The binder covers an exposed strand edge on D,D-heptose 1,7-bisphosphate phosphatase from Eubacteriales, along with the helices and loops that flank it.

Target sequence: MKAAFLDRDGTIIRDYPDALWASVSYPEFLPGAIDALKLLRRKGYHIIVVTNQYLIGEGLLSFEQYSAFSRRFEQALRLQGLAVPDIFYCPHARGAGCACCKPAPGLIHQALQMYPQIALSASIVVGDSTGDEGLAAAFSLDFYGIGFTPSRGRPVASLWEAAQLAP

Starting minibinder, 77 residues: GRERRERYAARLRELADQYRRIGVEVDLDVDPDSASIALASERNGLPVVKPIDLDGDSAEDAIAILERVLARLERAQ

Predicted complex (target, then binder):
Amino acid sequence: MKAAFLDRDGTIIRDYPDALWASVSYPEFLPGAIDALKLLRRKGYHIIVVTNQYLIGEGLLSFEQYSAFSRRFEQALRLQGLAVPDIFYCPHARGAGCACCKPAPGLIHQALQMYPQIALSASIVVGDSTGDEGLAAAFSLDFYGIGFTPSRGRPVASLWEAAQLAP
Amino acid sequence: GRERRERYAARLRELADQYRRIGVEVDLDVDPDSASIALASERNGLPVVKPIDLDGDSAEDAIAILERVLARLERAQ
């Protein structure tokens, strides 16, 4: 089984400044994101979302608020005819020293515990930040960086471009 | 059918209670055709949202994964 580990915010859906997130009721898919998810599945990737959600630990979102937004994201994907991916998230405040805030490896370790059959050597990471780049580097995964030139990996303009380039 | 979906929903509610008993925070939402379970633990960093299609062939597999993860956490206490 090969996996595509995808960031959520700035990769699949629109990102917002930290202070505005509590007022965002519904996800807004980025241009081409739905088609990209469909293409990755056609190429045989098991899609897994890996996301830092430090607003929970910093007190700007409750666990319940996060869960409700995540259910809206799940429903929006279902309405597009997509099987909804598992979402691994880090809830800890920045600077907490946790093992799961990207670039730390914990979110992929958690995914491997649920899916021990994932072949990391055939898996990819896509994200819009150096945290996603560092997560990929921790496991020597191919990395596609949205909107920046990574030190290791390929720059792309969107998740759609990453999906086109993925083997 | 409806009876199969109700059995899966009942198993998920029982699993949610079992996770809570070992200190995991759980938000379980069940609709007629689908469910979503969000798990969080301050102690062990078990932060996952697992969506389940109650009408799909994958519901049994999703429940089995949740049962396996629970068994691992119970052993690790």

The binder's third strand pairs with the backbone of target I87 and Y89. Its first two strands meet the target helix bearing F63 and R71, while its second helix rests against target M114 and Y115. All structures and outcomes here are computational predictions rather than measurements.

## Variant 1: Y19F, E25K, P47L

Q: Binder Y19 has no steady target contact, E25 lies against target F63 near E64, and P47 meets target Y89 and P91. Do Y19F, E25K and P47L make predicted binding firmer than at the start?

A: Yes, far firmer, and this becomes the working design. F19 still makes no steady contact, K25 keeps F63 without placing an acid beside E64, and L47 adds a backbone hydrogen bond to target Q110. This variant alone cannot divide the credit.

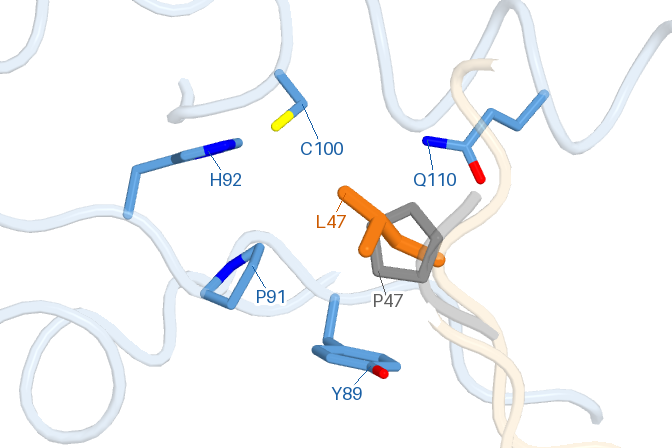
P47L near target Y89, P91 and Q110, with the old side chain gray, the new one orange and target residues blue. In every panel, a dashed line is a polar contact in that particular model; some don't hold up in repeat predictions, and the text doesn't count them.

## Variant 2: K25E

Q: Binder K25 rests on target F63. Does the reversal K25E favour or disfavour the modelled complex?

A: It disfavours it, so K25 stays. E25 still touches F63 but lies near target E64, suggesting that removing this repulsion contributes to the earlier gain.

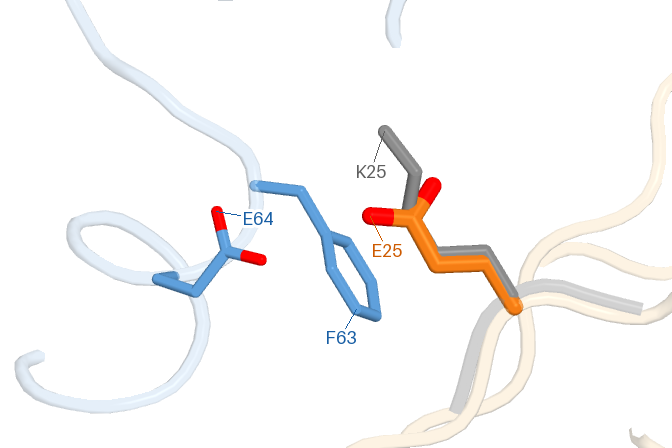
K25E beside target F63 and E64.

## Variant 3: A38S

Q: Binder A38 also sits against target F63. Is the A38S variant a stronger or weaker predicted binder than the working design?

A: A weaker one, and it is dropped. Serine only grazes target F63, S67 and Y89, and binder L39 loses its backbone hydrogen bond to Y89. A hydroxyl probably suits this aromatic patch poorly.

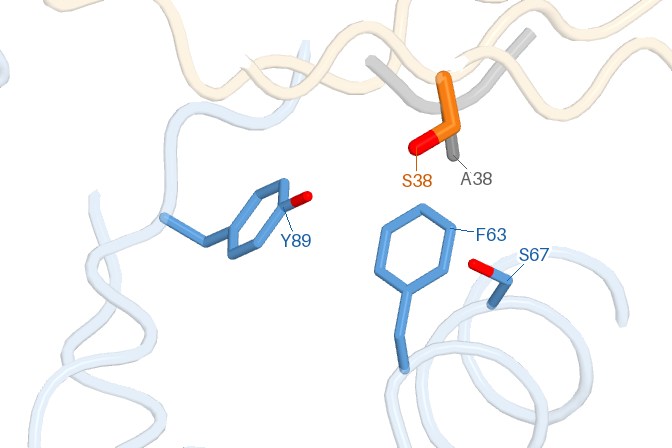
A38S among target F63, S67 and Y89.

## Variant 4: S34P, E42M

Q: Binder S34 brushes target R78, and E42 hydrogen-bonds to target H92. Would S34P with E42M leave predicted binding unaffected?

A: No, it drops sharply, and neither is kept. The binder cannot be placed reliably. Proline may disrupt the second strand, and methionine cannot replace glutamate's hydrogen bond; either could be responsible.

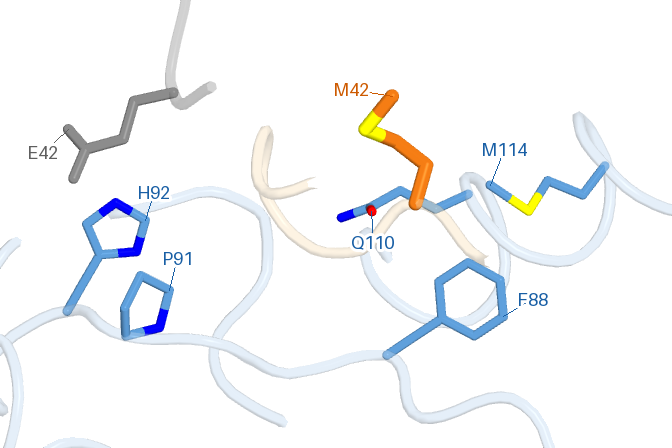
E42M laid onto the earlier pose, near target P91 and H92.

## Variant 5: V49L

Q: Binder V49 nestles among target Y66, S70, I87 and Y89. Is V49L expected to strengthen, weaken or preserve binding?

A: To weaken it, so valine stays. Leucine keeps the strand pairing but loses S70, and binder D27, L39 and P51 also give up contacts. The larger side chain may nudge the sheet out of place.

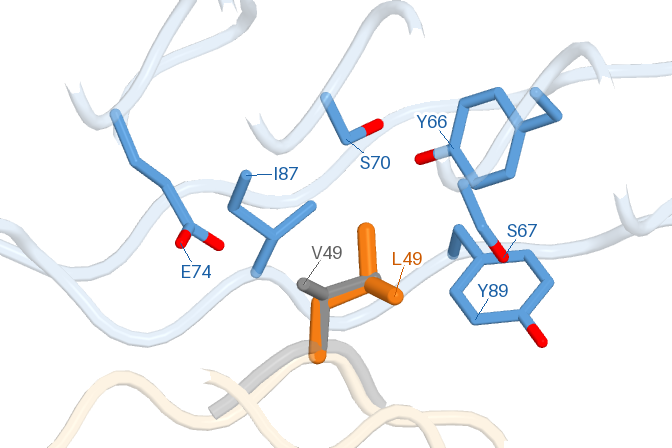
V49L among target Y66, S70, I87 and Y89.

## Variant 6: P51G, D53E

Q: Binder P51 touches target E74, V84 and P85, while D53 has no steady partner. Do P51G and D53E hold the target more firmly in the prediction?

A: Yes, and both join the working design. G51 trades proline's packing for a backbone hydrogen bond to E74, and E53 forms a salt bridge with target R78. A freed backbone NH and a longer acid could each help.

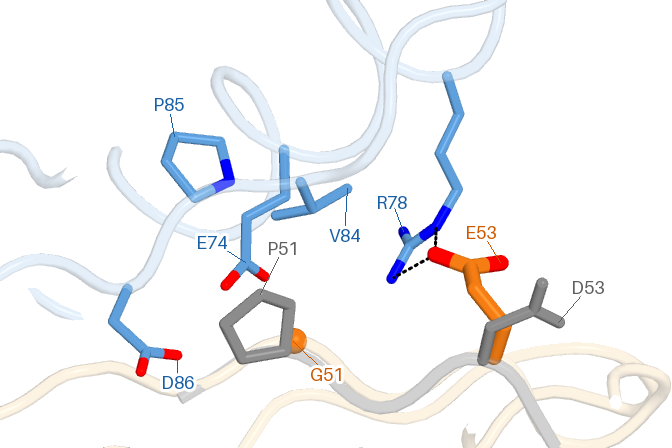
P51G and D53E near target E74, R78 and V84.

## Variant 7: L47H

Q: Binder L47 lies against target Y89 and P91, its backbone bonding to Y89 and Q110. Does L47H favour or disfavour predicted complex formation?

A: It favours it, and H47 is carried forward. Histidine makes the same contacts, so they do not explain the gain, although binder D29 picks up a salt bridge with target R71 elsewhere.

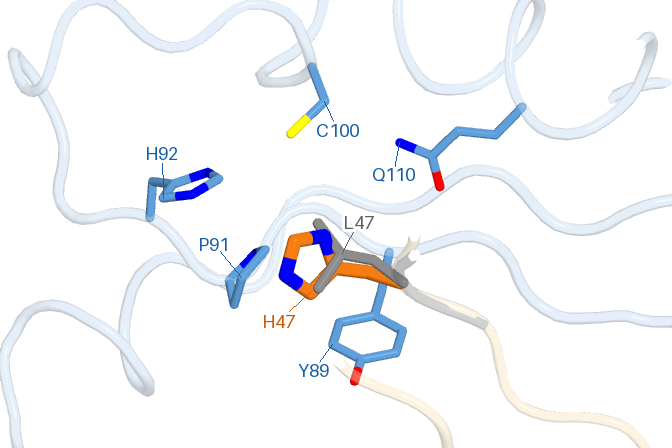
L47H near target Y89, P91, H92 and Q110.

## Variant 8: K25F, V49E, K50E

Q: Binder K25 touches target F63, V49 meets target I87 and Y89, and K50 bonds with target D86 and Y115. Do K25F, V49E and K50E give a stronger or weaker modelled binder?

A: A far weaker one, which is discarded. F25 keeps F63. E49 hydrogen-bonds to target Y66 and S70 but sits near target E74, and E50 faces D86 with a like charge. Repulsion is plausible, though no change is isolated.

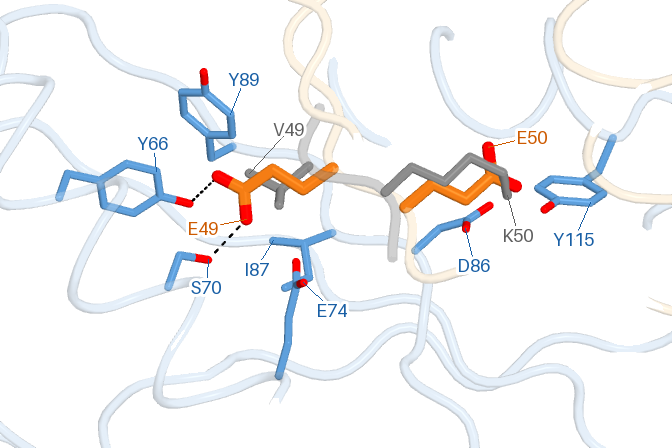
V49E and K50E near target Y66, S70, E74 and D86.

## Variant 9: D27K, L46A, I52A

Q: Binder D27 forms a salt bridge with target R71, while L46 and I52 skim target Q110 and R78, respectively. Would D27K, L46A and I52A leave computed binding unaffected?

A: No, it falls steeply, and none is kept. K27 still touches target F63 and S67, but binder positions 27 and 29 lose their bridges to R71, and E42 loses target H92. Binder D31 takes up R71 instead. Charge reversal is the likely cost, though the alanines may contribute.

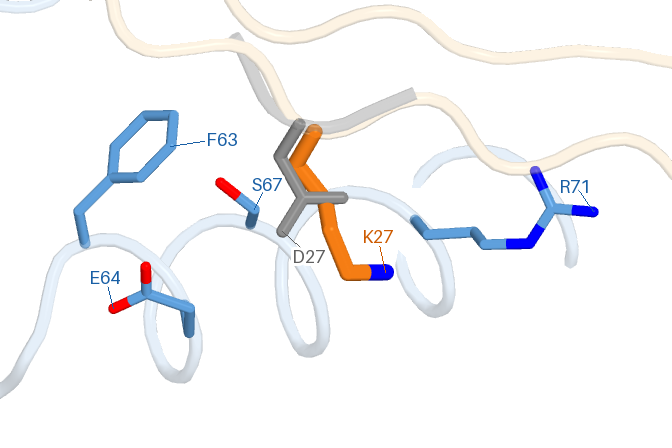
D27K near target F63, S67 and R71.

## Variant 10: E42F

Q: Binder E42, in a loop, leans on and hydrogen-bonds to target H92. Is E42F predicted to strengthen, weaken or preserve binding?

A: To weaken it greatly, so E42 stays. No reliable bound arrangement emerges, suggesting that an aromatic ring cannot stand in for this polar contact.

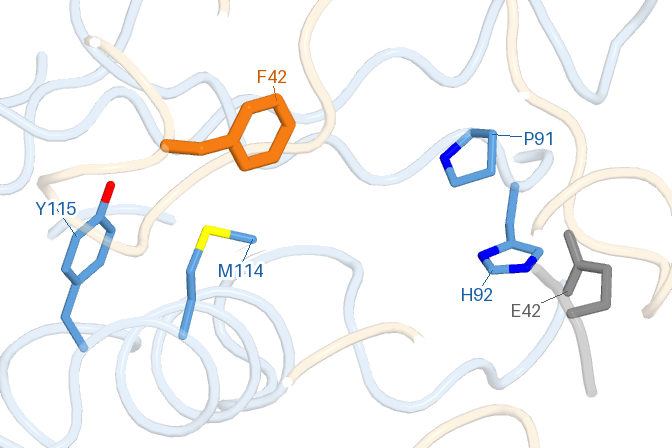
E42F laid onto the earlier pose, near target P91 and H92.

## Variant 11: L39R, K50E, V69D

Q: Binder L39 bonds through its backbone to target Y89, K50 pairs with target D86, and V69 grazes target M114. Do L39R, K50E and V69D make modelled binding firmer?

A: No, far less firm, and all are dropped. The binder's placement becomes uncertain. E50 may repel D86, and the other new charges could unsettle the binder's fold.

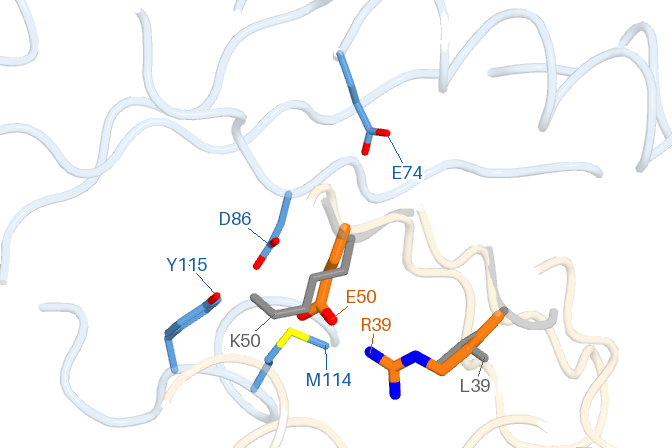
K50E and L39R laid onto the earlier pose, with target E74, D86 and Y115.

## Variant 12: E42V

Q: Binder E42 is the partner of target H92. Does E42V favour or disfavour the computed complex?

A: It strongly disfavours it, and glutamate remains. Again the binder has no dependable placement. Small valine fares like bulky phenylalanine, which points to the loss of glutamate more than to crowding.

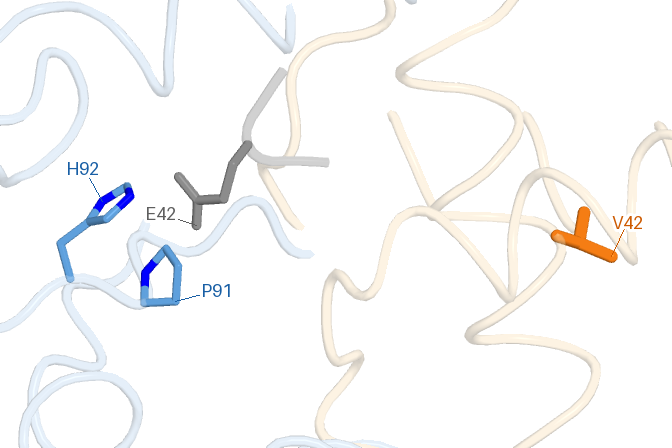
E42V laid onto the earlier pose, beside target P91 and H92.

## Variant 13: I52V

Q: Binder I52 only brushes target R78. Does I52V give a stronger or weaker predicted binder?

A: Neither, and the working design stands. Valine brushes R78 just as lightly, so the missing carbon seems to matter little.

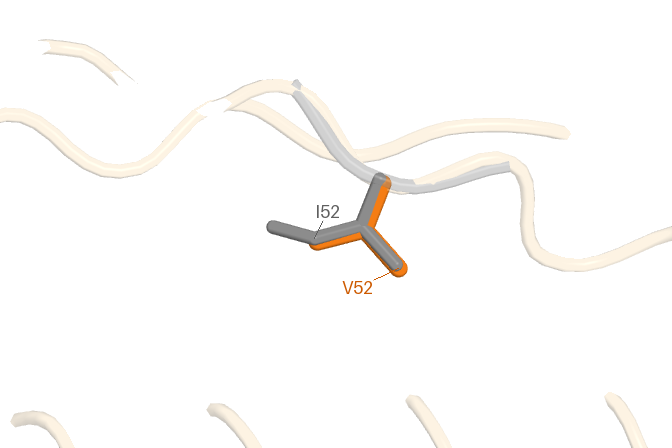
I52V, with no target residue close enough to draw.

## Variant 14: G51H

Q: Binder G51 offers target E74 a backbone hydrogen bond. Would G51H leave predicted binding unaffected?

A: Yes, essentially, and G51 stays. Histidine keeps that bond and adds packing against target E74 and V84, while binder I65 loses target M114. Glycine's small size appears unnecessary here.

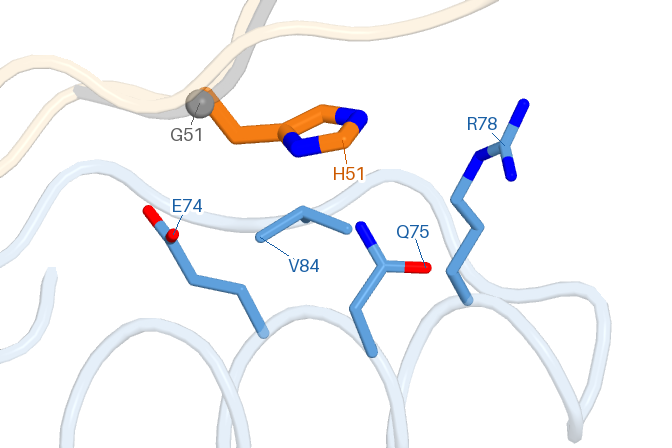
G51H near target E74, Q75, R78 and V84.

## Variant 15: I52M, R72K

Q: Binder I52 skims target R78, and R72 hydrogen-bonds to target Q113. Are I52M and R72K expected to strengthen, weaken or preserve binding?

A: To preserve it, and neither is adopted. M52 stays marginal and K72 loses the bond, while binder R68 gains one to the backbone of target M114. The Q113 bond seems dispensable or replaceable.

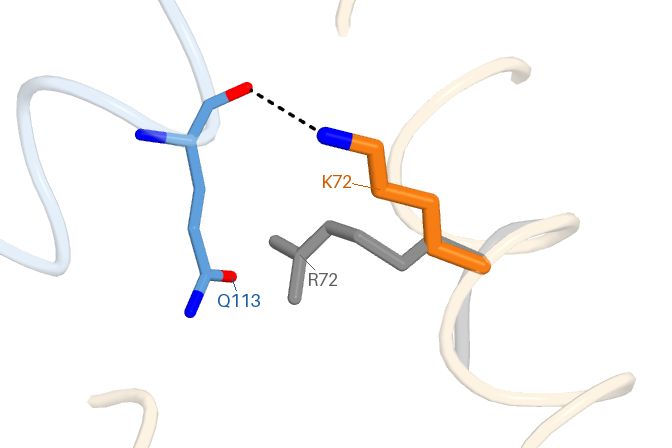
R72K beside target Q113.

## Variant 16: K25M, L46F, I65M

Q: Binder K25 touches target F63, L46 grazes target Q110, and I65 rests on target M114 and Y115. Do K25M, L46F and I65M make computed binding firmer?

A: No, about as firm, so the working design stands. Both methionines keep the old contacts. F46 settles against target F88, Q110 and M114, but binder V48 loses M114, perhaps offsetting the added packing.

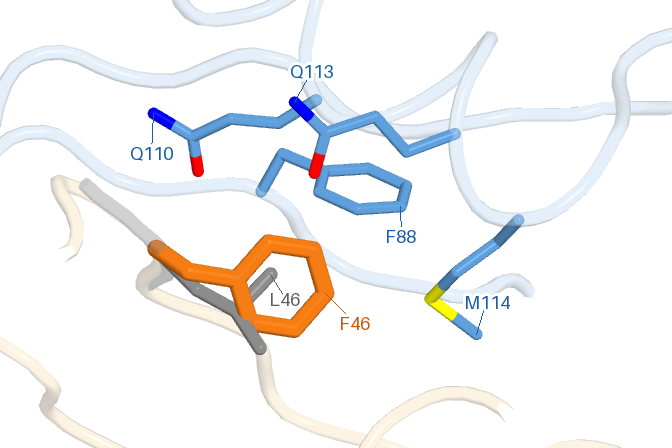
L46F near target F88, Q110 and M114.

## Variant 17: V26I

Q: Binder V26 scarcely reaches target F63. Does V26I favour or disfavour predicted complex formation?

A: Neither, and V26 stays. Isoleucine's contact is equally faint, probably because this side chain points away from the interface.

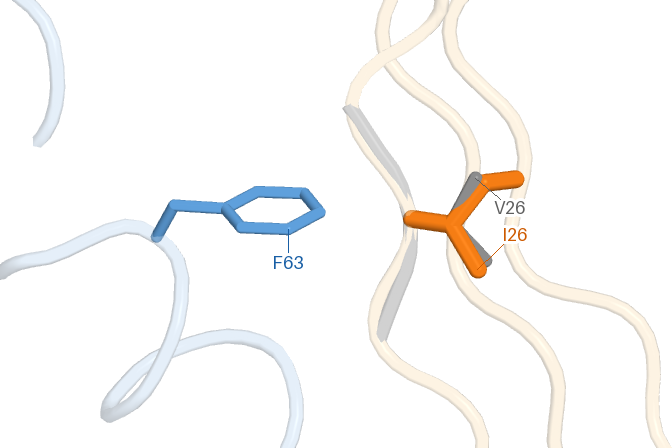
V26I near target F63.

## Variant 18: H47V

Q: Binder H47 meets target Y89, P91 and Q110. Is the H47V variant a stronger or weaker modelled binder?

A: A much weaker one, so histidine stays. Valine keeps the local contacts, which leaves the large drop unexplained by them. Farther off, binder G51 loses its bond to target E74 and R72 its packing on target Q113, hinting at a shifted fit.

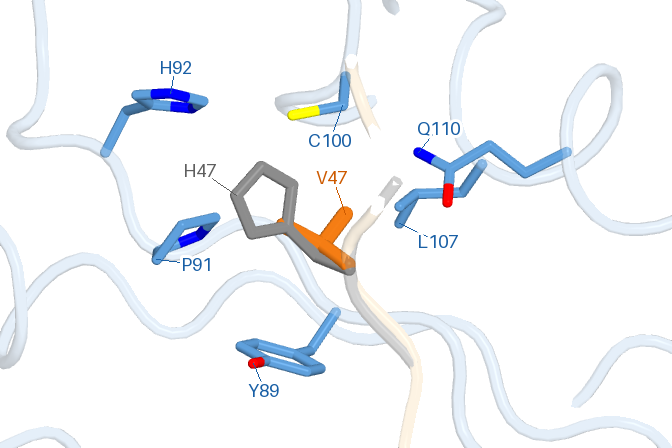
H47V near target Y89, P91, H92 and Q110.

## What this target wants

The best design is variant 7, predicted to bind far better than the start. It carries Y19F, E25K, P47H, P51G and D53E.

Final sequence: GRERRERYAARLRELADQFRRIGVKVDLDVDPDSASIALASERNGLHVVKGIELDGDSAEDAIAILERVLARLERAQ

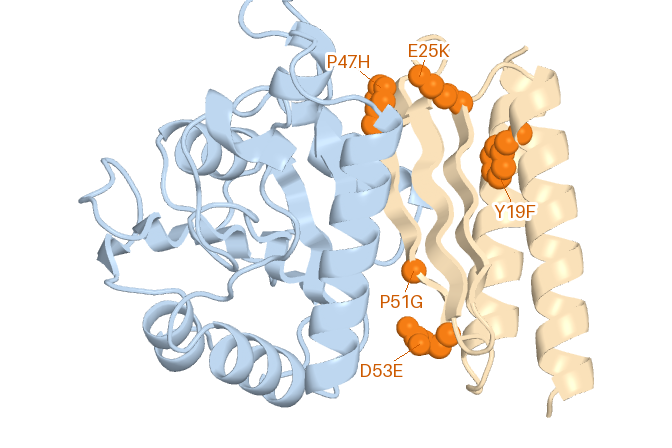
The final complex, with the target pale blue, the binder pale orange and side chains that differ from the start as orange spheres.

The predictions favour a binder whose positions 47 and 49 pair with the backbone of target Y89 and I87. Histidine does better at 47 than leucine or valine. Compact nonpolar side chains suit the snug sites, with valine at 49 and alanine at 38 against target F63. Glutamate at binder position 42, facing target H92, appears especially important.

Around this core they favour complementary charges: binder D27 and D29 by target R71, K50 by target D86, and E53 by target R78. A free backbone NH at binder 51 may help, though its effect is not separated from that of E53. Binder positions 26, 52 and 72 tolerate conservative changes.

They disfavour an acid at binder 25 beside target E64, serine at 38, nonpolar replacements at 42, valine at 47 and leucine at 49. Combined changes also argue, less certainly, against acids at 49 and 50 and lysine at 27.